Student: This site poses a mixed-charge problem. Acidic residues (Asp19, Asp28, Asp52, Asp63, Glu65) sit close to basic ones (Arg18, Arg27, Arg32), with the less polar Tyr31 and Pro48 among them. A binder has to match each charge and still find something to pack on. The target is a Protein S100 from Percomorphaceae, a family of small calcium-binding proteins, and the binder is an antibody Fv.
Target sequence: MESAINALVSGFKAYAGRDGSSDTLSRDEFYRLVSSELPNFIKKADDPAAIDQLMSSLDKNNDGELNFLEFWQLIGQLASKHGRFSQ
Starting antibody, heavy then light variable domain: VH: QVQLQQSGPELVKPGVSVKISCKASGYTFTSYNSYWVKQRPGQGLEWIGWISPAYGRTKYNEKFKGKATLTADTSSSTASMQLSSLTSEDSAVYFCARKLYLSYAYWGQGTSVTVSS VL: DIVLTQSPASLAVSLGQRATISCRASESLLEGHNIVLNWYQQKPGQPPKLLIYRASSLHSGIPARFSGSGSRTDFTLTINPVEADDVATYYCQQTLSYPETFGSGTKLEIK

This is the structural model for those sequences.
Amino acid sequence: MESAINALVSGFKAYAGRDGSSDTLSRDEFYRLVSSELPNFIKKADDPAAIDQLMSSLDKNNDGELNFLEFWQLIGQLASKHGRFSQ
Amino acid sequence: QVQLQQSGPELVKPGVSVKISCKASGYTFTSYNSYWVKQRPGQGLEWIGWISPAYGRTKYNEKFKGKATLTADTSSSTASMQLSSLTSEDSAVYFCARKLYLSYAYWGQGTSVTVSS
Amino acid sequence: DIVLTQSPASLAVSLGQRATISCRASESLLEGHNIVLNWYQQKPGQPPKLLIYRASSLHSGIPARFSGSGSRTDFTLTINPVEADDVATYYCQQTLSYPETFGSGTKLEIK
Repeated sequence: MESAINALVSGFKAYAGRDGSSDTLSRDEFYRLVSSELPNFIKKADDPAAIDQLMSSLDKNNDGELNFLEFWQLIGQLASKHGRFSQ
Repeated sequence: QVQLQQSGPELVKPGVSVKISCKASGYTFTSYNSYWVKQRPGQGLEWIGWISPAYGRTKYNEKFKGKATLTADTSSSTASMQLSSLTSEDSAVYFCARKLYLSYAYWGQGTSVTVSS
Repeated sequence: DIVLTQSPASLAVSLGQRATISCRASESLLEGHNIVLNWYQQKPGQPPKLLIYRASSLHSGIPARFSGSGSRTDFTLTINPVEADDVATYYCQQTLSYPETFGSGTKLEIK
């Protein structure tokens, strides 16, 4: 389990530092992460409107940035769906 | 329904500054970067940079550092670009834009700046 | 900076024929599974209009006679068949790295 957590943290960090803040994902960084690393887990990942809506649903304060906790909520949603756990 | 309305044309003399505005509607202004692009007559497009309105964070093309200053007013949903110390090289049409995904799907109508001696 | 070299600089094509526009990048535009190349159409007095994103995906509302292809560094915009409304200048663009850059443009005319 620790290696999976490390991989997710490293994956976040690989995209988050490009726009000057290593602690958040900008919209561009988020789109690149999703399209490159999660193409099979997110339906319509190649649909710009759907991905835009996904980012907006995670960005609770409407600042165009995702902190690590907001990103982790996406991972939890994907894991729950993949494992077929009820909400 | 996303719309970017730019300010009108500017005819100015060398050495002054000009400020171009871009008023956004139809989307949450604070959630998207506003991008700026320059086009000289008969020439291609040059990327100037962007501003993130929530915190005023900016990114500039090195060619435009010291020339362009990007600001945003969240209360009026307006992004602005100031061009300083104008020369004839600054005569161009300037566009503001917003991305959808990683592409510029939404553009302002353009603002013509003419610097004449 | 990533340089995008377009060819030809201008192109004259008969109505109903195929137009092919090339864009070559100085570095690979591939990031993981994503290709960060866009195509725009611009008519005089108008802003650029997005045609194609991710090298080959058609933007909403763009006619299917526009198509894009290519990989890594070599990209092509195809217009088939060419119509009178297609008289414009076409630009490729990369948004992979800063500064974001555009190609030099290709002017399409009807002969």
How should I read the residue names and the verdicts?

Tutor: H: and L: mark the antibody's chains, each numbered straight through, and names without a prefix belong to the target. Nothing here was measured in a lab: the structures are models, and each verdict rests on how a structure predictor scores the interface. The starting antibody is the first template, and each design is compared with the template of the moment.

Student: Take the first design: lysine in place of H:Ser31, aspartate in place of L:Val36, phenylalanine in place of L:Tyr53 and tryptophan in place of L:Thr95. What happens?

Tutor: H:Ser31 hydrogen-bonds to Arg27 through its backbone and to the backbone of Asn62 through its side chain. L:Val36 only grazes Arg32, L:Tyr53 bonds to the backbone of Asp46 and packs against Pro48, and L:Thr95 makes a backbone bond to Arg32. Predicted affinity falls sharply, so the template stays. H:Lys31 keeps both bonds but puts a positive charge near Arg27, which may be part of the cost. L:Phe53 keeps only Pro48, L:Asp36 has no steady contact, and L:Trp95 adds packing on Arg32.

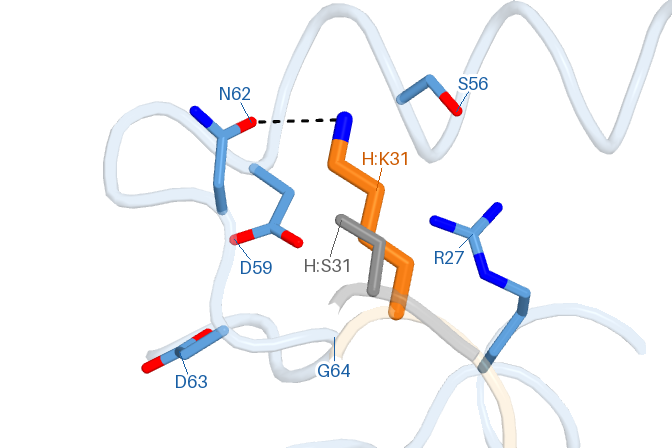
Lysine in place of H:Ser31, with Arg27, Ser56, Asp59, Asn62, Asp63 and Gly64 drawn; old side chain gray, new one orange, target residues blue. These views use one predicted model apiece and draw its polar contacts as dashes; some don't hold up in repeat predictions, and the text doesn't count them.

Student: What about glycine in place of H:Ser31, aspartate in place of H:Ser52, and phenylalanine in place of both L:Tyr53 and L:Leu96?

Tutor: H:Ser31 and L:Tyr53 have the contacts just described. H:Ser52 lies near Asp63 and Glu65, and L:Leu96 near Arg32, both without firm contact. The predicted effect is negative, and the template is kept. The antibody settles in a different pose, where H:Asp52 and L:Phe53 touch nothing steadily and L:Phe96 packs on Lys43. A negative charge at H:52 is probably a poor match for acidic Asp63 and Glu65, though four mutations share the result.

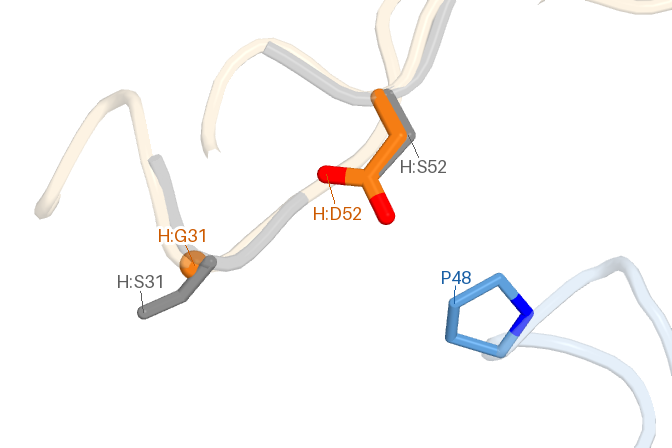
Glycine in place of H:Ser31 and aspartate in place of H:Ser52, with the old binder laid onto the new pose and Pro48 drawn.

Student: Next, glycine in place of H:Arg57 and isoleucine in place of L:Tyr53?

Tutor: H:Arg57 forms a salt bridge with Glu65, while L:Tyr53 holds the Asp46 backbone and Pro48. The pair is predicted to be damaging, and the template doesn't change. The pose shifts, and neither new residue has a steady contact. Glycine has no charge to offer Glu65, a likely part of the loss.

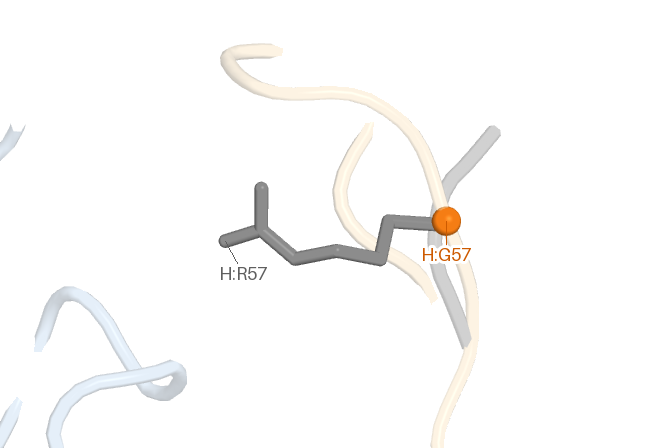
Glycine in place of H:Arg57, with the old binder laid onto the new pose and no target residue close enough to be drawn.

Student: And glutamate in place of H:Tyr101, aspartate in place of L:Glu31, tyrosine in place of L:Gly32 and valine in place of L:Arg54?

Tutor: H:Tyr101 packs on Tyr31 and Pro48. L:Glu31 pairs with Arg18 and Arg32 and makes a backbone bond to Ser36, L:Gly32 lies beside Ser36, and L:Arg54 packs on Asp46. Predicted affinity decreases, leaving the template as it was. In yet another pose, H:Glu101 comes only loosely near Gln53, L:Asp31 is just within reach of Lys81, L:Tyr32 packs on Gln77 and Leu78, and L:Val54 has no steady contact. Glutamate has no aromatic ring to replace the one on Tyr31 and Pro48, which may matter here.

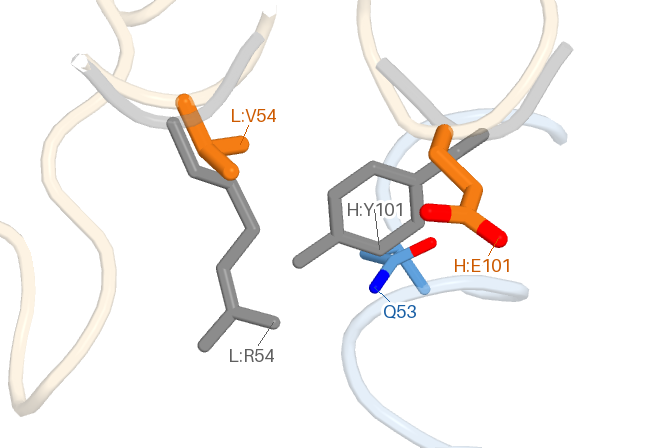
Glutamate in place of H:Tyr101 and valine in place of L:Arg54, with the old binder laid onto the new pose and Gln53 drawn.

Student: Try phenylalanine in place of both H:Thr30 and H:Tyr55, proline in place of H:Arg57 and glutamine in place of L:Tyr53.

Tutor: H:Thr30 bonds to the backbone of Asn62, H:Tyr55 bonds to and packs on Asp63, and H:Arg57 and L:Tyr53 have their usual partners. This design is predicted to be strongly damaging, so it is dropped. The pose moves: H:Phe55 now packs on Tyr31 and Pro48, and the other three new residues contact nothing steadily. Phenylalanine lacks the hydroxyl that tyrosine could offer Asp63, one plausible factor among several.

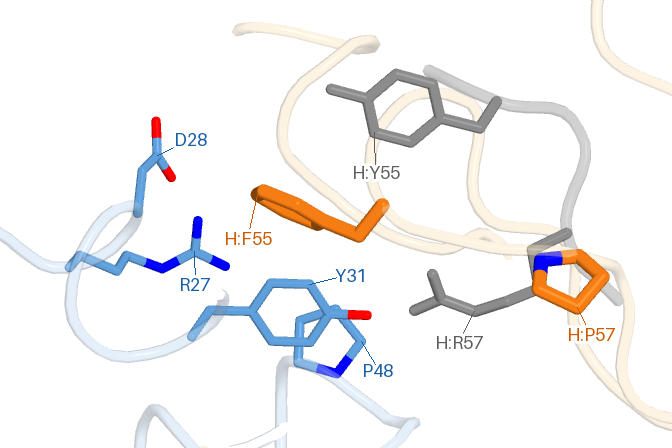
Phenylalanine in place of H:Tyr55 and proline in place of H:Arg57, with the old binder laid onto the new pose and Arg27, Asp28, Tyr31 and Pro48 drawn.

Student: Suppose only two change: proline in place of H:Arg57 and valine in place of L:Arg54?

Tutor: Those arginines face Glu65 and Asp46. Predicted affinity drops steeply, and the template remains. The model can't place this antibody reliably, so there are no new contacts to read. Both mutations remove a positive charge that faces an acid, which probably hurts, but the design can't say which matters more.

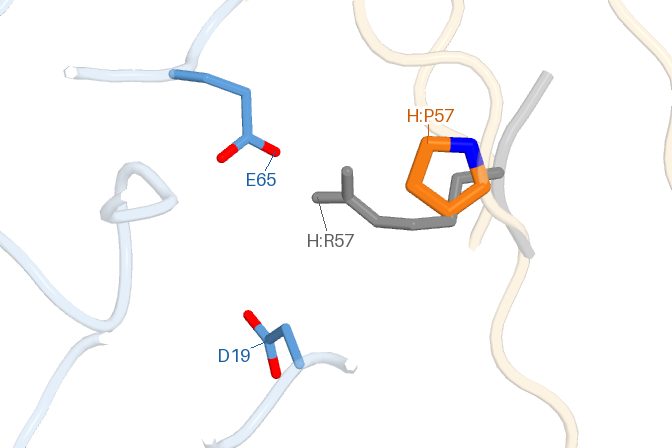
Proline in place of H:Arg57, with the variant laid onto the earlier design's pose and Asp19 and Glu65 drawn.

Student: How about alanine in place of H:Thr30, tyrosine in place of H:Ser31, threonine in place of H:Tyr101 and leucine in place of L:Tyr53?

Tutor: Together the old residues hold the Asn62 backbone, Arg27, Tyr31, Pro48 and the Asp46 backbone. The predicted effect is strongly negative, and the template stands. Again no trustworthy placement emerges, so the contacts can't explain the result or single out a mutation.

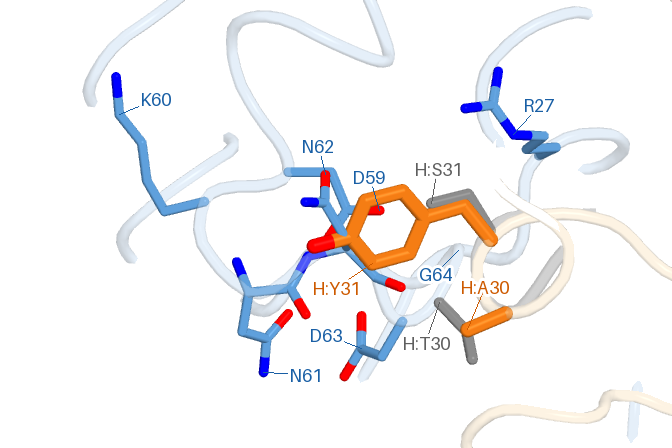
Tyrosine in place of H:Ser31 and alanine in place of H:Thr30, with the variant laid onto the earlier design's pose and Arg27, Asp59, Lys60, Asn61, Asn62, Asp63 and Gly64 drawn.

Student: Then glutamine in place of H:Tyr32 and lysine in place of H:Arg98?

Tutor: H:Tyr32 packs on Arg27 and Asp52 and hydrogen-bonds to Asp52; H:Arg98 has no steady contact. Predicted affinity falls, and the template is retained. H:Gln32 still packs on Arg27 but loses Asp52, and H:Ser31 loses its bond to the Asn62 backbone. Since H:98 keeps its charge and touches nothing either way, suspicion falls on losing the tyrosine, though the design doesn't prove it.

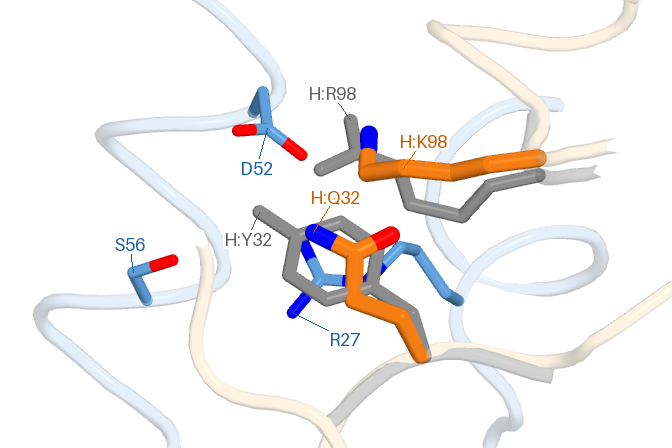
Glutamine in place of H:Tyr32 and lysine in place of H:Arg98, with Arg27, Asp52 and Ser56 drawn.

Student: What do asparagine in place of H:Arg57, leucine in place of H:Tyr101, phenylalanine in place of L:Leu96 and glycine in place of L:Tyr98 do?

Tutor: H:Arg57 pairs with Glu65, H:Tyr101 packs on Tyr31 and Pro48, L:Leu96 grazes Arg32, and L:Tyr98 bonds to and packs on Asp19. The combination is predicted to be damaging; the template holds. H:Leu101 actually packs more widely, adding Arg27, Ile51 and Asp52, while H:Asn57 and L:Gly98 lose their contacts. The loss therefore more likely comes from those emptied positions than from poor packing at H:101.

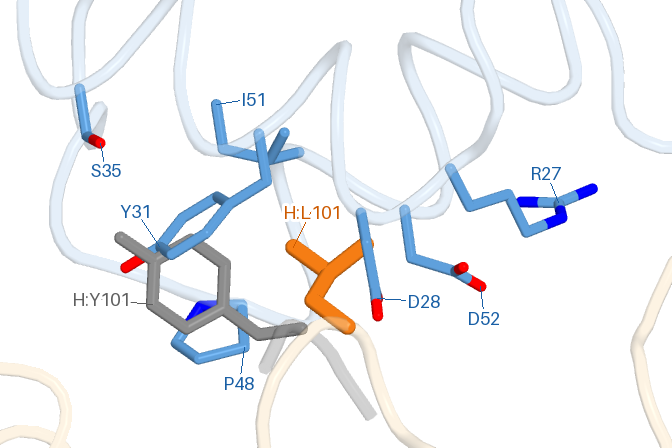
Leucine in place of H:Tyr101, with Arg27, Asp28, Tyr31, Ser35, Pro48, Ile51 and Asp52 drawn.

Student: Now arginine in place of H:Tyr55 and leucine in place of L:Asn34?

Tutor: H:Tyr55 touches Asp63, and L:Asn34 bonds to and packs on Ser35. Predicted affinity rises, and this design becomes the template. H:Arg55 forms a salt bridge with Asp63 and packs on Glu65; L:Leu34 packs on Arg32 and Ser35. L:Glu31 gives up its contact with Arg32. A positive charge suits this acidic patch, a likely reason for the gain, though L:Leu34 may share it.

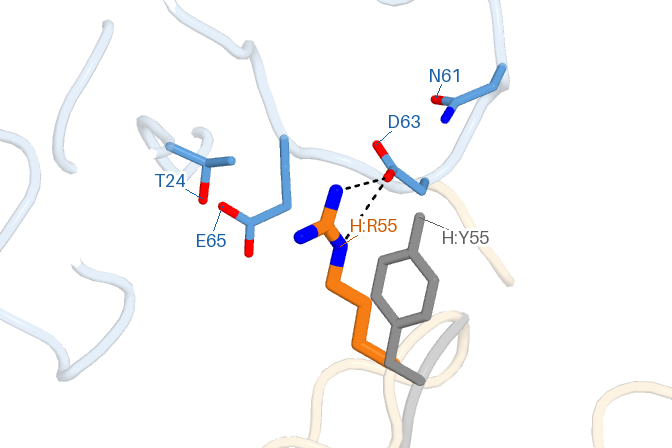
Arginine in place of H:Tyr55, with Thr24, Asn61, Asp63 and Glu65 drawn.

Student: On that template, aspartate in place of L:Glu31 and threonine in place of L:Gly32?

Tutor: L:Glu31 now pairs with Arg18 and bonds to Ser36 through its backbone, and L:Gly32 sits near Ser36. The pair is predicted to be tolerated, with affinity about unchanged, so the template is not replaced. L:Asp31 keeps the backbone bond but loses Arg18, while L:Thr32 packs on Ser36. One gain may offset one loss.

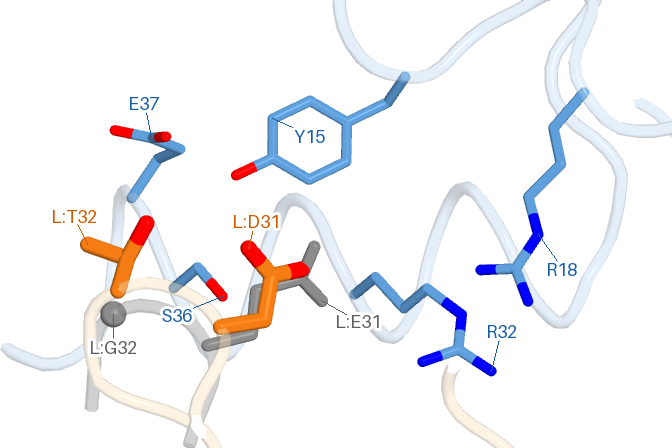
Aspartate in place of L:Glu31 and threonine in place of L:Gly32, with Tyr15, Arg18, Arg32, Ser36 and Glu37 drawn.

Student: And alanine in place of H:Ser31 with glycine in place of H:Ser52?

Tutor: H:Ser31 still bonds to Arg27 and the Asn62 backbone, and H:Ser52 only brushes Asp63. The predicted effect is positive, and both mutations are carried forward. H:Ala31 keeps its backbone bond to Arg27 and packs on Asn62; H:Gly52 touches nothing steadily. Nearby, H:Arg55 gains a salt bridge with Glu65 and H:Arg57 packs on it. Better charge pairing there may explain the rise, but neither mutation can be credited alone.

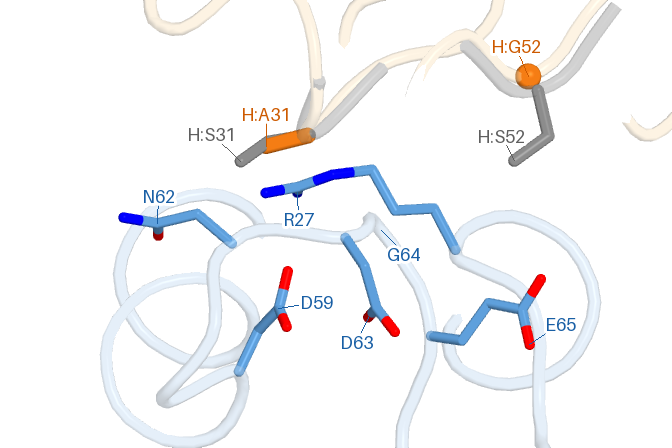
Alanine in place of H:Ser31 and glycine in place of H:Ser52, with Arg27, Asp59, Asn62, Asp63, Gly64 and Glu65 drawn.

Student: What if arginine replaces H:Gly52, glycine H:Ala54, lysine L:Gly32 and phenylalanine L:Val36?

Tutor: H:Gly52 has no steady contact, H:Ala54 packs on Asp63, and L:Gly32 and L:Val36 lie loosely beside Ser36 and Arg32. The set is predicted to be advantageous and becomes the template. H:Arg52 forms salt bridges with Asp19 and Glu65, L:Lys32 pairs with Glu37, and L:Phe36 packs on Arg32. H:Gly54 barely meets Asp63. The new opposite-charge pairs are the likeliest source of the gain, shared among four mutations.

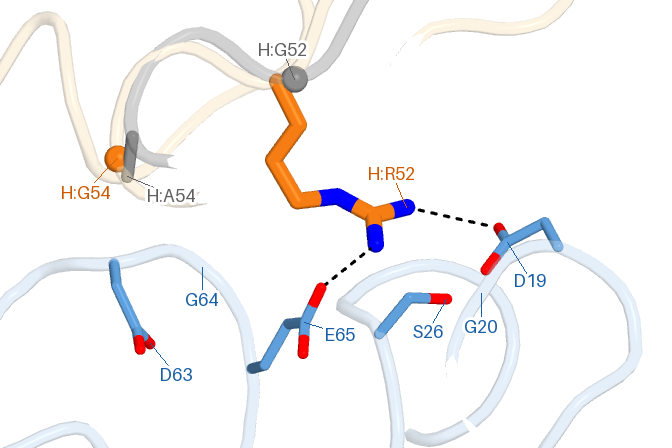
Arginine in place of H:Gly52 and glycine in place of H:Ala54, with Asp19, Gly20, Ser26, Asp63, Gly64 and Glu65 drawn.

Student: Does phenylalanine in place of H:Leu100, with asparagine in place of L:Leu34, change the picture?

Tutor: H:Leu100 packs on Pro48 and Asp52, and L:Leu34 on Ser35. Predicted affinity decreases, and the template stays put. H:Phe100 adds Ala49 to its packing and L:Asn34 bonds to Ser35, yet H:Tyr101 loses a bond to Ser35 and L:Lys32 its backbone bond to Ser36. The larger ring may disturb its surroundings, but the contacts don't settle it.

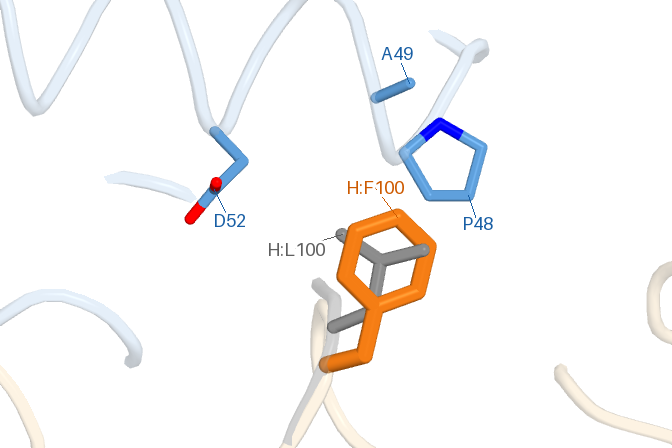
Phenylalanine in place of H:Leu100, with Pro48, Ala49 and Asp52 drawn.

Student: And isoleucine in place of H:Leu100, proline in place of L:Leu34, lysine in place of L:Arg54 and methionine in place of L:Leu96?

Tutor: Besides the H:Leu100 and L:Leu34 packing, L:Arg54 bonds to the Asp46 backbone and packs on Asp46, and L:Leu96 makes backbone bonds to Arg18 and Arg32. The predicted effect is negative, so the template is unchanged. H:Ile100 keeps only Pro48, L:Pro34 packs on Ser36 instead, L:Lys54 barely reaches Asp46, and L:Met96 retains only Arg18. Several contacts weaken at once, a plausible cause with no single culprit.

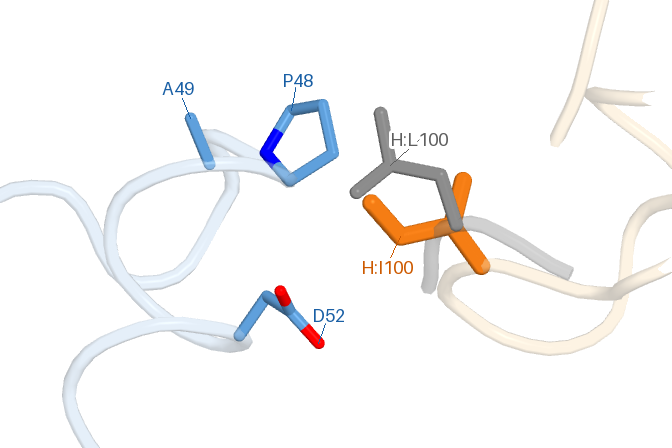
Isoleucine in place of H:Leu100, with Pro48, Ala49 and Asp52 drawn.

Student: Which design finishes on top?

Tutor: The one with H:Ala31, H:Arg52, H:Gly54, H:Arg55, L:Lys32, L:Leu34 and L:Phe36. Its predicted affinity is far above the starting antibody's, and its modelled interface is confident; real binding remains unknown.
Final antibody, heavy then light variable domain: VH: QVQLQQSGPELVKPGVSVKISCKASGYTFTAYNSYWVKQRPGQGLEWIGWIRPGRGRTKYNEKFKGKATLTADTSSSTASMQLSSLTSEDSAVYFCARKLYLSYAYWGQGTSVTVSS VL: DIVLTQSPASLAVSLGQRATISCRASESLLEKHLIFLNWYQQKPGQPPKLLIYRASSLHSGIPARFSGSGSRTDFTLTINPVEADDVATYYCQQTLSYPETFGSGTKLEIK

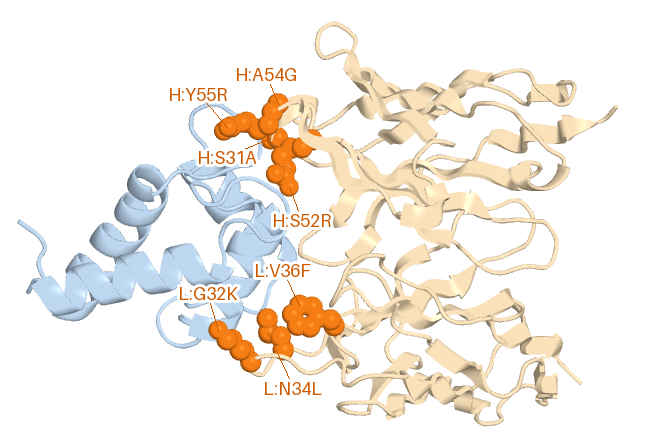
The whole final complex, target pale blue and binder pale orange, with the side chains that differ from the start as orange spheres.

Student: So what does this target want from a binder?

Tutor: The predictions favor positive charge facing the acidic patch. Arginines at H:52, H:55 and H:57 meet Asp19, Asp63 and Glu65, and every design that loses H:Arg57 scores worse, though always alongside other mutations. L:Arg54 at Asp46 follows the same pattern, and even lysine there comes with a loss. On the light chain, L:Lys32 suits Glu37.

The middle of the site favors packing: H:Tyr32 against Arg27 and Asp52, H:Leu100 and H:Tyr101 around Pro48, and L:Tyr53, which also holds the Asp46 backbone. No replacement tried at these four positions appears in an improved design. L:Leu34 and L:Phe36 look favorable, but less certainly, since each arrived with partners. At H:31, small alanine is in an improved design, while lysine, glycine and tyrosine are in losing ones.

What to avoid, then, is acid at H:52, added positive charge beside Arg27, and giving up the arginines or the central tyrosines. Because every design combines mutations, treat these as well-supported guesses and test them one at a time.